# Editing an antibody against a Bifidobacterium XRE family regulator

The target is an XRE family transcriptional regulator from Bifidobacterium: MSNLPAIEVAKRATHDTRNRVLLSKTKMTSIADASNRNRMTIAKWLDGDDMSLAAFVAAQQLSGGDPVKTLADALAGKEVA

The starting antibody Fv, numbered sequentially along each chain, is: VH: QVQLQESGPGLVKPSETLSLTCTVSGFSITRSYWHWVRQAPGKGLEWLGVIVFTGKTTYNTPFTSRLTISVDTSKNQFSLKLSSVTAADTAVYYCARGFVEPLAHWGQGTLVTVSS VL: EIVLTQSPDFQSVTPKEKVTITCRASQSVSDDLHWYQQKPDQSPKLLIKHASTLESGIPSRFSGSGSGTDFTLTINSLEAEDAATYYCQQDDDDPYTFGQGTKLEIK

The two are predicted to dock like this:
Amino acid sequence: MSNLPAIEVAKRATHDTRNRVLLSKTKMTSIADASNRNRMTIAKWLDGDDMSLAAFVAAQQLSGGDPVKTLADALAGKEVA
Amino acid sequence: QVQLQESGPGLVKPSETLSLTCTVSGFSITRSYWHWVRQAPGKGLEWLGVIVFTGKTTYNTPFTSRLTISVDTSKNQFSLKLSSVTAADTAVYYCARGFVEPLAHWGQGTLVTVSS
Amino acid sequence: EIVLTQSPDFQSVTPKEKVTITCRASQSVSDDLHWYQQKPDQSPKLLIKHASTLESGIPSRFSGSGSGTDFTLTINSLEAEDAATYYCQQDDDDPYTFGQGTKLEIK
Repeated sequence: MSNLPAIEVAKRATHDTRNRVLLSKTKMTSIADASNRNRMTIAKWLDGDDMSLAAFVAAQQLSGGDPVKTLADALAGKEVA
Repeated sequence: QVQLQESGPGLVKPSETLSLTCTVSGFSITRSYWHWVRQAPGKGLEWLGVIVFTGKTTYNTPFTSRLTISVDTSKNQFSLKLSSVTAADTAVYYCARGFVEPLAHWGQGTLVTVSS
Repeated sequence: EIVLTQSPDFQSVTPKEKVTITCRASQSVSDDLHWYQQKPDQSPKLLIKHASTLESGIPSRFSGSGSGTDFTLTINSLEAEDAATYYCQQDDDDPYTFGQGTKLEIK
């Protein structure tokens, strides 16, 4: 699992992030402010398969996630339930 | 295209439990918040509560003792149970989807009448 | 809980005229204020999200403004099909709440 395509790693990390945001009820405006992005861009990224690094880190931290662990799990081919 | 459809008995006796199911098609239940909203005849909209795919819920305060919302991810469905009903619980019940957007997708609604 | 108070409760209006409906929140909801249209025997339909963003497919005669506690829905040139009940709704804090509704009728 250590050689997953980059696009698959991004998809896994983004999906984990979306799930954490759903469970924590983290507001799109908070993520947007923390990442210096537009709220609708954050929303579009969370509902997709990829996002900017700044948005990923902000969304993970604000939703109680660990971006390092999330990325490590994505690289190892794990999905967060 | 996301479709939501409420189903369940349209008539419930006082003191019994009102039970409804919302079937979601065209979208995975794991990707949104799932809400119940009701509307008594001639009255406004009342938010009842919300569930996410893990089973985590938030209920409107007056309903915390009587309301149970549950989810079945294998059937792509979520459900509502409201115990100890009275005539005051007669309403059209809507299921709705929200997450990145506010409540943009609604079921057609189902009237539940509480009557002996 | 955040109380939303709409004004007016009811308005009878002439086609092609401008209509303004207000919503006041009991505490700030930032821009987490949304507007819905509901016709008889139909589900609510989202019109405006986040105070001022027009939902896709909604005619441009609808607009929203405001932030914090005072919000306005405007219909710039009323059409017969706009006869409906309009609700504001906040999702800034739990529980979600709706305004009591504003019913518009055509003269």

All structures and binding outcomes here come from computation, and none has been measured.

1. What does heavy-chain G98S, in CDR-H3, do? Predicted affinity rises, and this design becomes the reference. Neither glycine nor serine holds a steady contact with the target, so the effect is probably indirect, perhaps through a less flexible loop. Elsewhere, heavy-chain F53 now rests against target L22 and heavy-chain V100 against target L46, while heavy-chain K56 loses its hydrogen bond to the backbone of target L23.

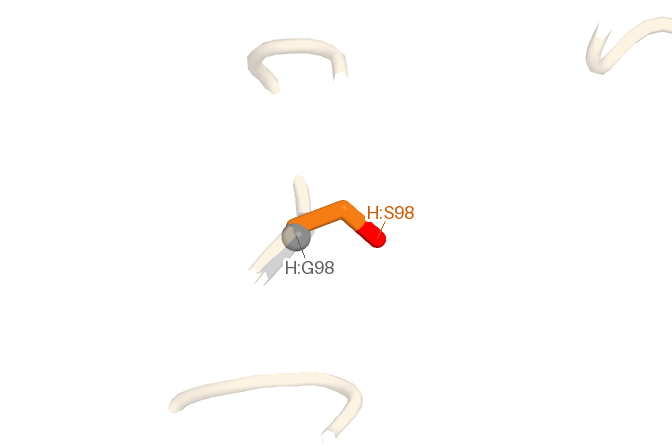
Heavy-chain G98S, with no target residue near enough to draw; close-ups show the old side chain in gray, the new in orange and target residues in blue. Each close-up shows one of several predicted models, with close polar atoms joined by dashes; the description keeps to bonds found in a majority of the models.

2. What happens when heavy-chain V100A trims a side chain in the same loop? Predicted affinity is about the same, and the reference keeps valine. Alanine still meets target M28 and A43 but no longer reaches L46. A new contact between light-chain K49 and target M40 may offset that loss.

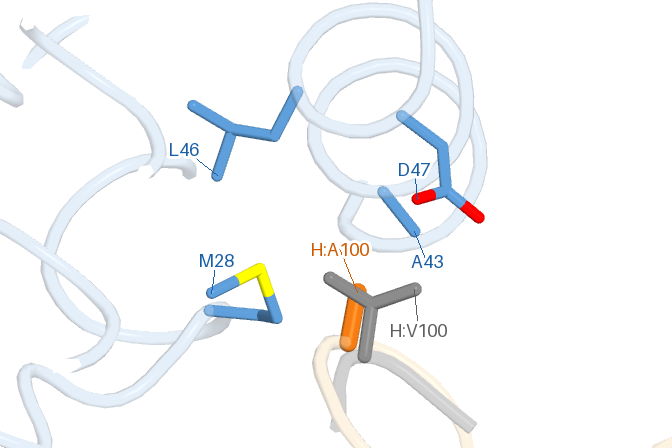
Heavy-chain V100A with target M28, A43, L46 and D47.

3. Does exchanging one positive residue for another, with heavy-chain R31K in CDR-H1, matter? The design is predicted to bind more tightly and becomes the reference. Arginine hydrogen-bonds to the backbone of target D47, but it also lies against target R18, bringing like charges together. With lysine, those contacts give way to a backbone hydrogen bond to R18. Reduced repulsion is a plausible reason for the gain.

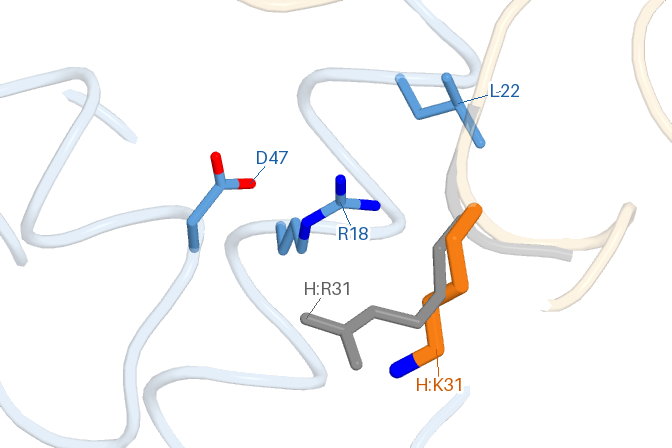
Heavy-chain R31K with target R18, L22 and D47.

4. How does heavy-chain F99Q, in CDR-H3, fare? It is far less likely to bind, by the model, and is dropped. Phenylalanine lies against target R18, V21 and L22, a largely nonpolar patch on a helix. With glutamine, the antibody cannot be placed reliably, which suggests that a polar amide is a poor substitute for the ring.

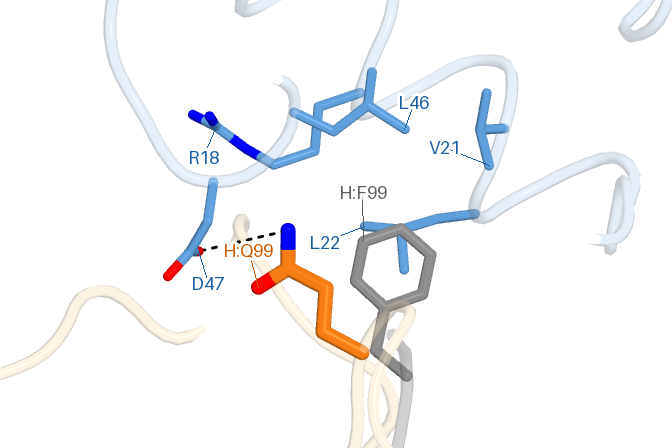
Heavy-chain F99Q with target R18, V21, L22, L46 and D47.

5. What about heavy-chain K31R, Y33R and F99S together? Predicted affinity falls steeply, and the reference stands. In the reference, heavy-chain Y33 of CDR-H1 contacts target L22 and K25 and hydrogen-bonds to the L22 backbone. This step removes both that ring and the ring of heavy-chain F99, and it puts arginines near positive target residues. No dependable complex emerges, and the edits' separate effects are unknown.

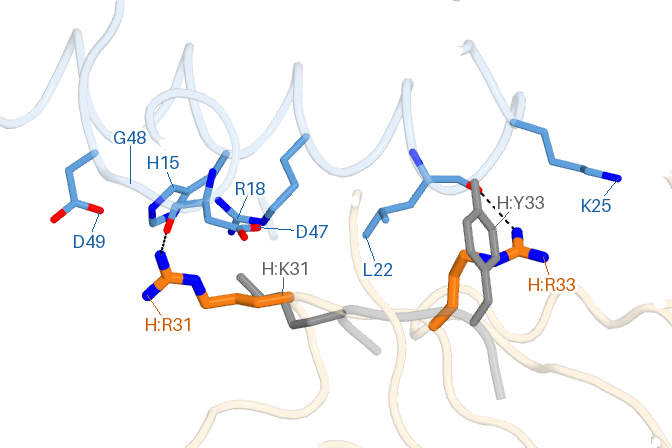
Heavy-chain K31R and Y33R with nearby target residues, including R18, L22, K25 and D47.

6. What follows from heavy-chain V52N, in CDR-H2? The edit is predicted to destabilize the complex greatly and is not kept. Valine nestles against target L22 and L23, whereas asparagine leaves the binding arrangement uncertain. The two are similar in size, so the likely problem is burying a polar group against leucines, whose side chains offer it no hydrogen bonds.

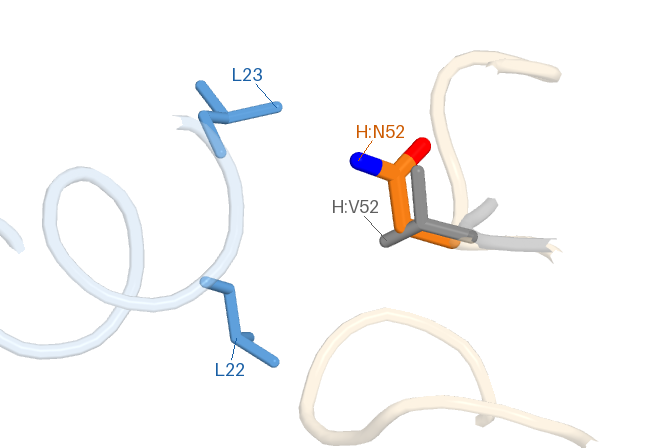
Heavy-chain V52N with target L22 and L23.

7. How does a nonpolar replacement, heavy-chain F99I, compare with the reference? It is predicted to bind far more weakly and is set aside. As with glutamine, the model finds no convincing fit. Hydrophobicity alone therefore seems insufficient here: covering target R18, V21 and L22 may take the reach and flat face of phenylalanine.

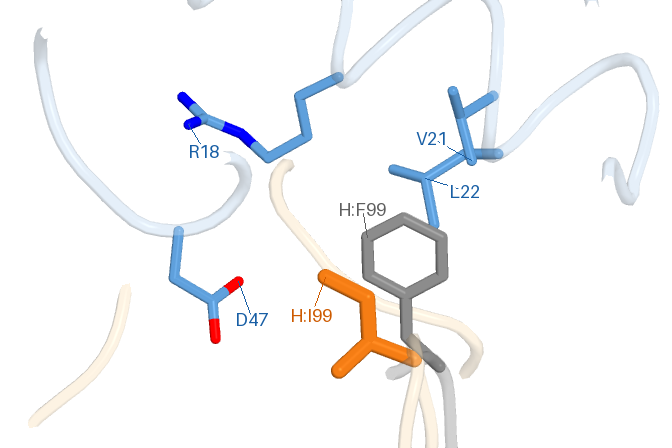
Heavy-chain F99I with target R18, V21, L22 and D47.

8. What does heavy-chain V100A do now that the reference carries heavy-chain K31? Predicted affinity falls, so valine stays. Alanine again keeps target M28 and A43 and loses L46. This time no new contact appears, and light-chain D32 also loses its salt bridge to target R39. Comparison with step 2 suggests that an edit's cost can depend on the rest of the design.

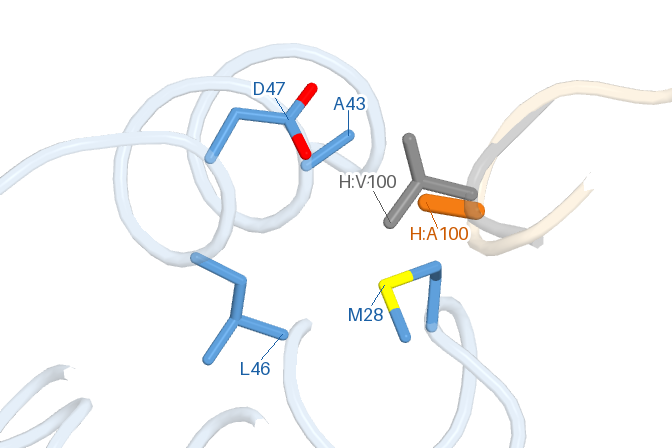
Heavy-chain V100A beside target M28, A43, L46 and D47.

9. What comes of combining heavy-chain K31S, Y33R and T58H? The design is much less likely to bind, by the model, and is discarded. In the reference, heavy-chain K31 has a backbone hydrogen bond to target R18, and heavy-chain T58 only grazes target K25. The variant has no trustworthy placement. Replacing tyrosine with a positive arginine beside target K25 is a reasonable suspect, shared with step 5, but neither step isolates it.

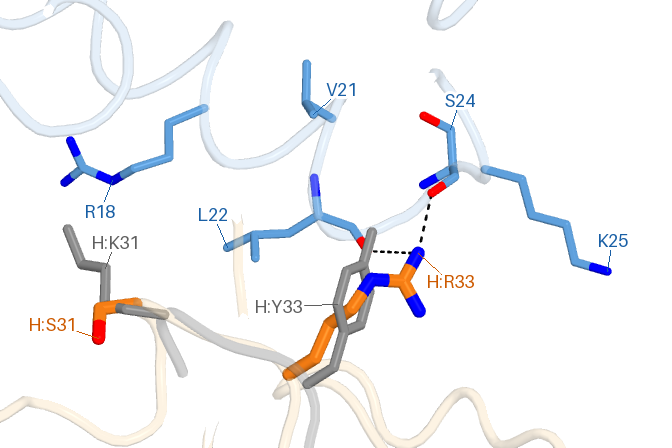
Heavy-chain Y33R and K31S with target R18, V21, L22, S24 and K25.

10. How do heavy-chain Y33N and F99S work with light-chain D94Y? Predicted affinity drops sharply, and none is carried forward. Small polar residues replace two rings that flank target L22, while CDR-L3 gives up the aspartate that forms a salt bridge with target K25. Any of these losses could matter, and the modelled complex is too uncertain to show new contacts.

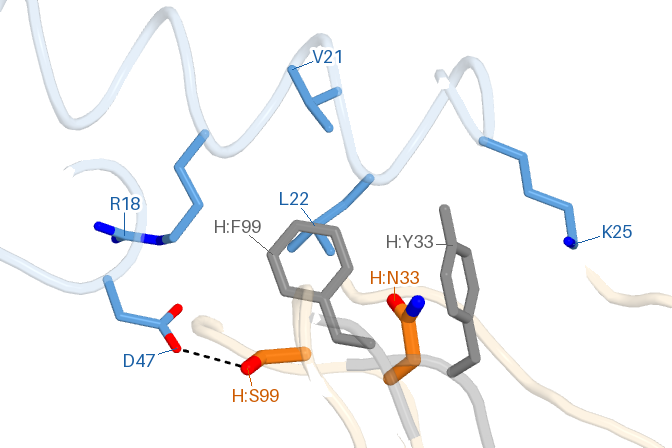
Heavy-chain F99S and Y33N with target R18, V21, L22, K25 and D47.

11. What is the effect of heavy-chain V50Y and T54V plus light-chain H50G? Together they are predicted to destabilize the complex severely, leaving the reference unchanged. Heavy-chain Y50 lies against target K25 and hydrogen-bonds to it, where valine has no steady contact, and heavy-chain position 54 still only skims target L23. However, glycine in CDR-L2 gives up histidine's hydrogen bond and close contact with target R39, and heavy-chain F53 loses target L22. These losses may outweigh the gain.

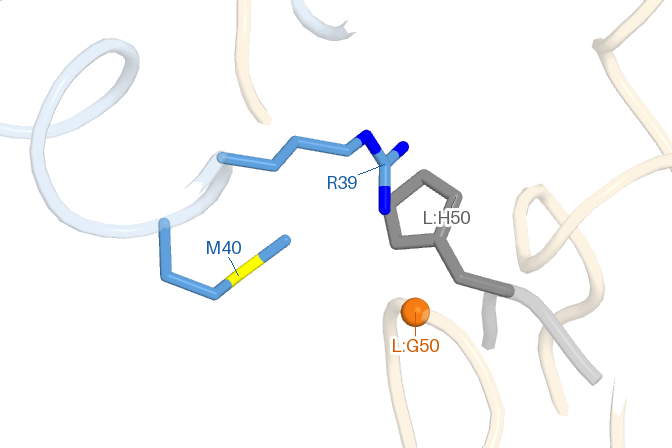
Light-chain H50G with target R39 and M40.

12. Where do heavy-chain T30M and F53H, with light-chain D31T, lead? The design is predicted to bind more tightly, and all three edits enter the reference. Heavy-chain M30, like threonine before it, just brushes target L22. Heavy-chain H53 keeps the contact with target L23 but not L22, and light-chain T31 in CDR-L1 loses aspartate's salt bridge to target R39. These contacts do not explain the gain, and no single edit can take the credit.

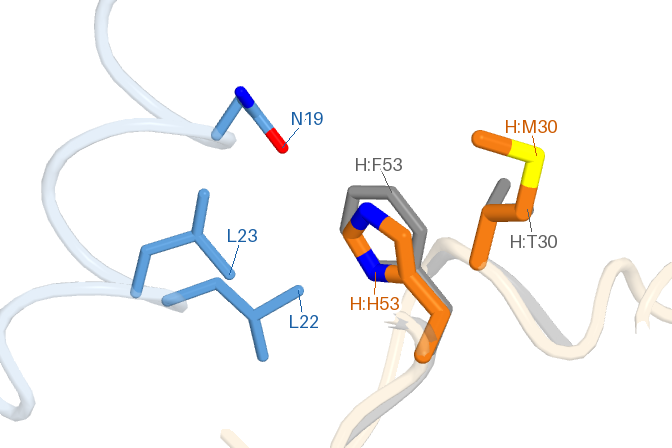
Heavy-chain F53H and T30M with target N19, L22 and L23.

13. What if heavy-chain K31V and T54E accompany light-chain D92Q? Predicted affinity falls a long way, and the edits are dropped. In the reference, heavy-chain K31 has its backbone bond to target R18, heavy-chain T54 sits against target L23, and light-chain D92 pairs with target K27. The variant finds no reliable fit. Placing a charge beside leucine or removing lysine's acidic partner could each contribute.

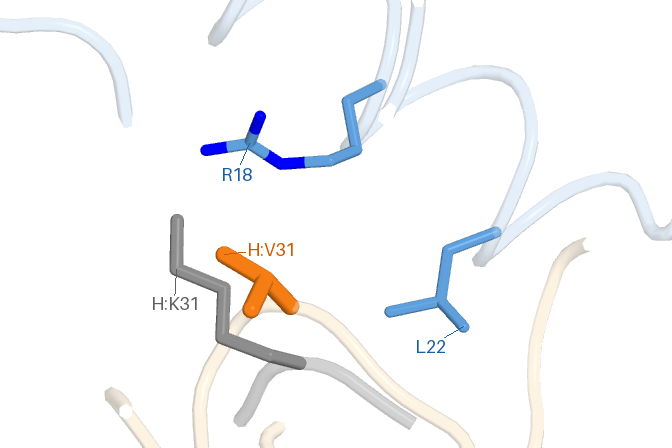
Heavy-chain K31V with target R18 and L22.

14. How does the antibody respond to heavy-chain Y33W and T58N with light-chain D32G? It is predicted to bind much more weakly, so the reference holds. Tryptophan still meets target L22 but loses tyrosine's hydrogen bond there and its contact with target K25. Glycine removes salt bridges to target K27 and R39. The antibody shifts, and light-chain D92 loses its bridge to target K27 while heavy-chain T54 leaves target L23. A new hydrogen bond from heavy-chain N58 to target K25 and a bridge from light-chain D91 to target R39 apparently cannot compensate.

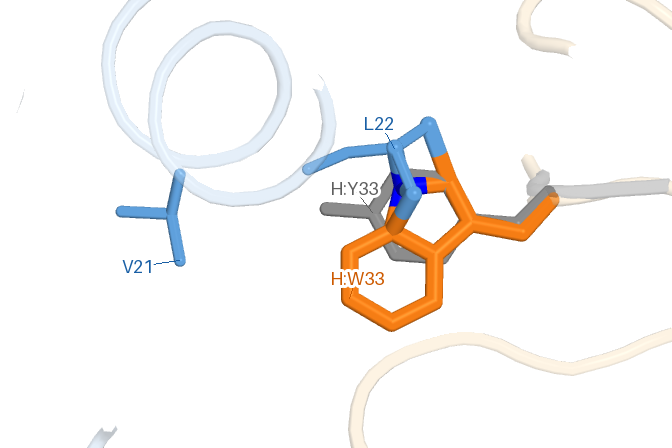
Heavy-chain Y33W with target V21 and L22, the old binder superimposed on the new pose.

15. What does lengthening a CDR-H1 side chain through heavy-chain S32Q do? Predicted affinity falls greatly, and serine stays. Serine only grazes target L22, and glutamine only grazes target R18 and L22. Heavy-chain Y33 loses its contact with target K25, although heavy-chain K56, F99 and V100 gain contacts. The larger residue may disturb its loop, but the contacts do not account for so large a drop.

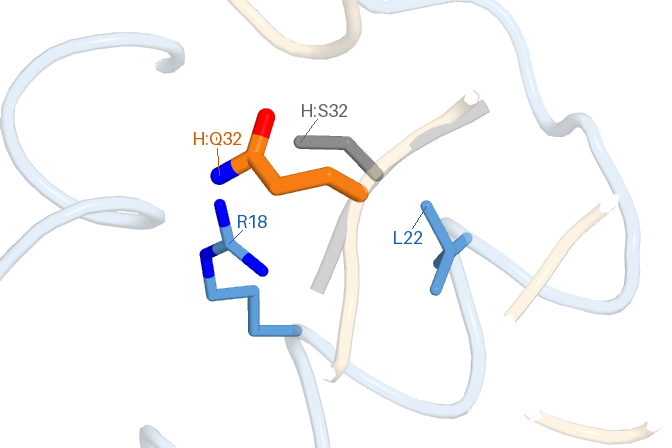
Heavy-chain S32Q with target R18 and L22.

16. What about heavy-chain H53L, in CDR-H2? The design is far less likely to bind, by the model, and is not adopted. Histidine leans against target L23. Leucine might seem a natural partner for that residue, yet it yields no well-defined complex. Since both phenylalanine and histidine are accommodated here, a flat ring may matter more than hydrophobicity.

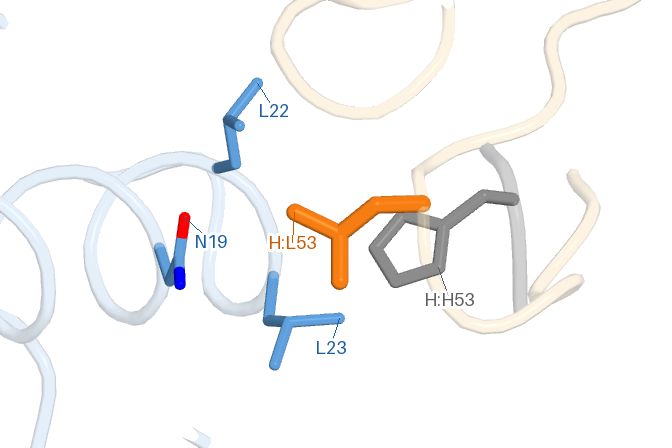
Heavy-chain H53L with target N19, L22 and L23.

17. What changes with light-chain D94N, in CDR-L3? The design is predicted to bind more weakly, and aspartate remains. The salt bridge to target K25 disappears, and asparagine makes no lasting contact in its place. Because the two side chains have nearly the same shape, the negative charge is probably what counts.

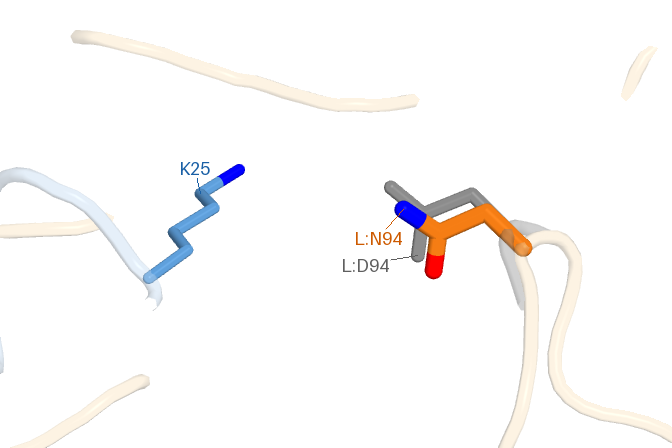
Light-chain D94N with target K25.

18. How does enlarging a CDR-H3 side chain with heavy-chain V100F turn out? The edit is predicted to destabilize the complex strongly and is rejected. Phenylalanine keeps target M28, A43 and L46 and adds V21, while heavy-chain T58 gains a hydrogen bond to target K25. The added contacts do not explain the decline. Taken with the alanine steps, it suggests a space that suits valine and is crowded by a ring.

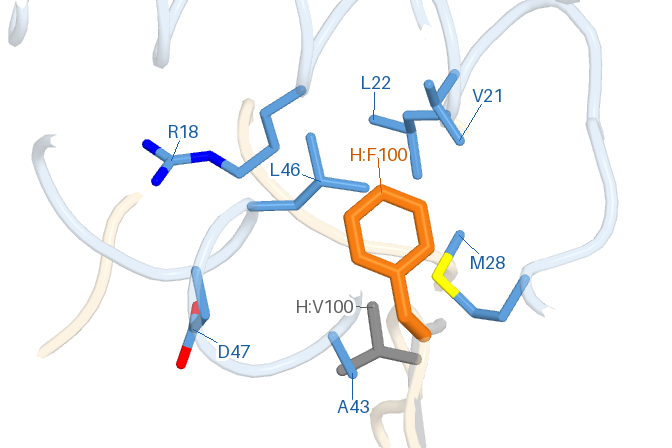
Heavy-chain V100F with nearby target residues, including V21, M28, A43 and L46.

The best design is the reference from step 12, carrying heavy-chain T30M, R31K, F53H and G98S and light-chain D31T. Its interface is modelled with confidence, and it is predicted to bind far more tightly than the start.

Its sequence is: VH: QVQLQESGPGLVKPSETLSLTCTVSGFSIMKSYWHWVRQAPGKGLEWLGVIVHTGKTTYNTPFTSRLTISVDTSKNQFSLKLSSVTAADTAVYYCARSFVEPLAHWGQGTLVTVSS VL: EIVLTQSPDFQSVTPKEKVTITCRASQSVSTDLHWYQQKPDQSPKLLIKHASTLESGIPSRFSGSGSGTDFTLTINSLEAEDAATYYCQQDDDDPYTFGQGTKLEIK

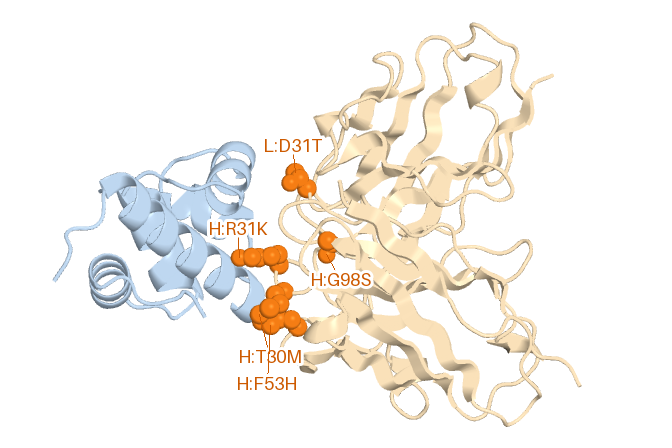
The whole final complex, with the target in pale blue, the binder in pale orange and side chains that differ from the start as orange spheres.

Against this target, the predictions favor a closely fitted cover over the helix bearing R18, V21, L22 and L23. On the heavy chain, that means phenylalanine at 99, a small nonpolar valine at 52 and a ring at 53. Heavy-chain Y33 adds a ring and a hydrogen bond, though its replacements are tested only alongside other edits. Heavy-chain V100 appears suitably sized for target M28, A43 and L46. Nearby on the heavy chain, the predictions prefer lysine to arginine at 31, serine to glutamine at 32 and serine to glycine at 98.

They also favor light-chain partners for the target's positive residues: D94 for target K25, D92 and D32 for target K27, and D32 and the hydrogen-bonding H50 for target R39. Of these, only light-chain D94 is tested alone, and the best design manages without the salt bridge from light-chain D31. The changes to avoid, by the model, are polar side chains at heavy-chain 52 or 99, branched aliphatic replacements for the rings at heavy-chain 53 and 99, extra bulk at heavy-chain 32 or 100, and loss of the negative charge facing target K25.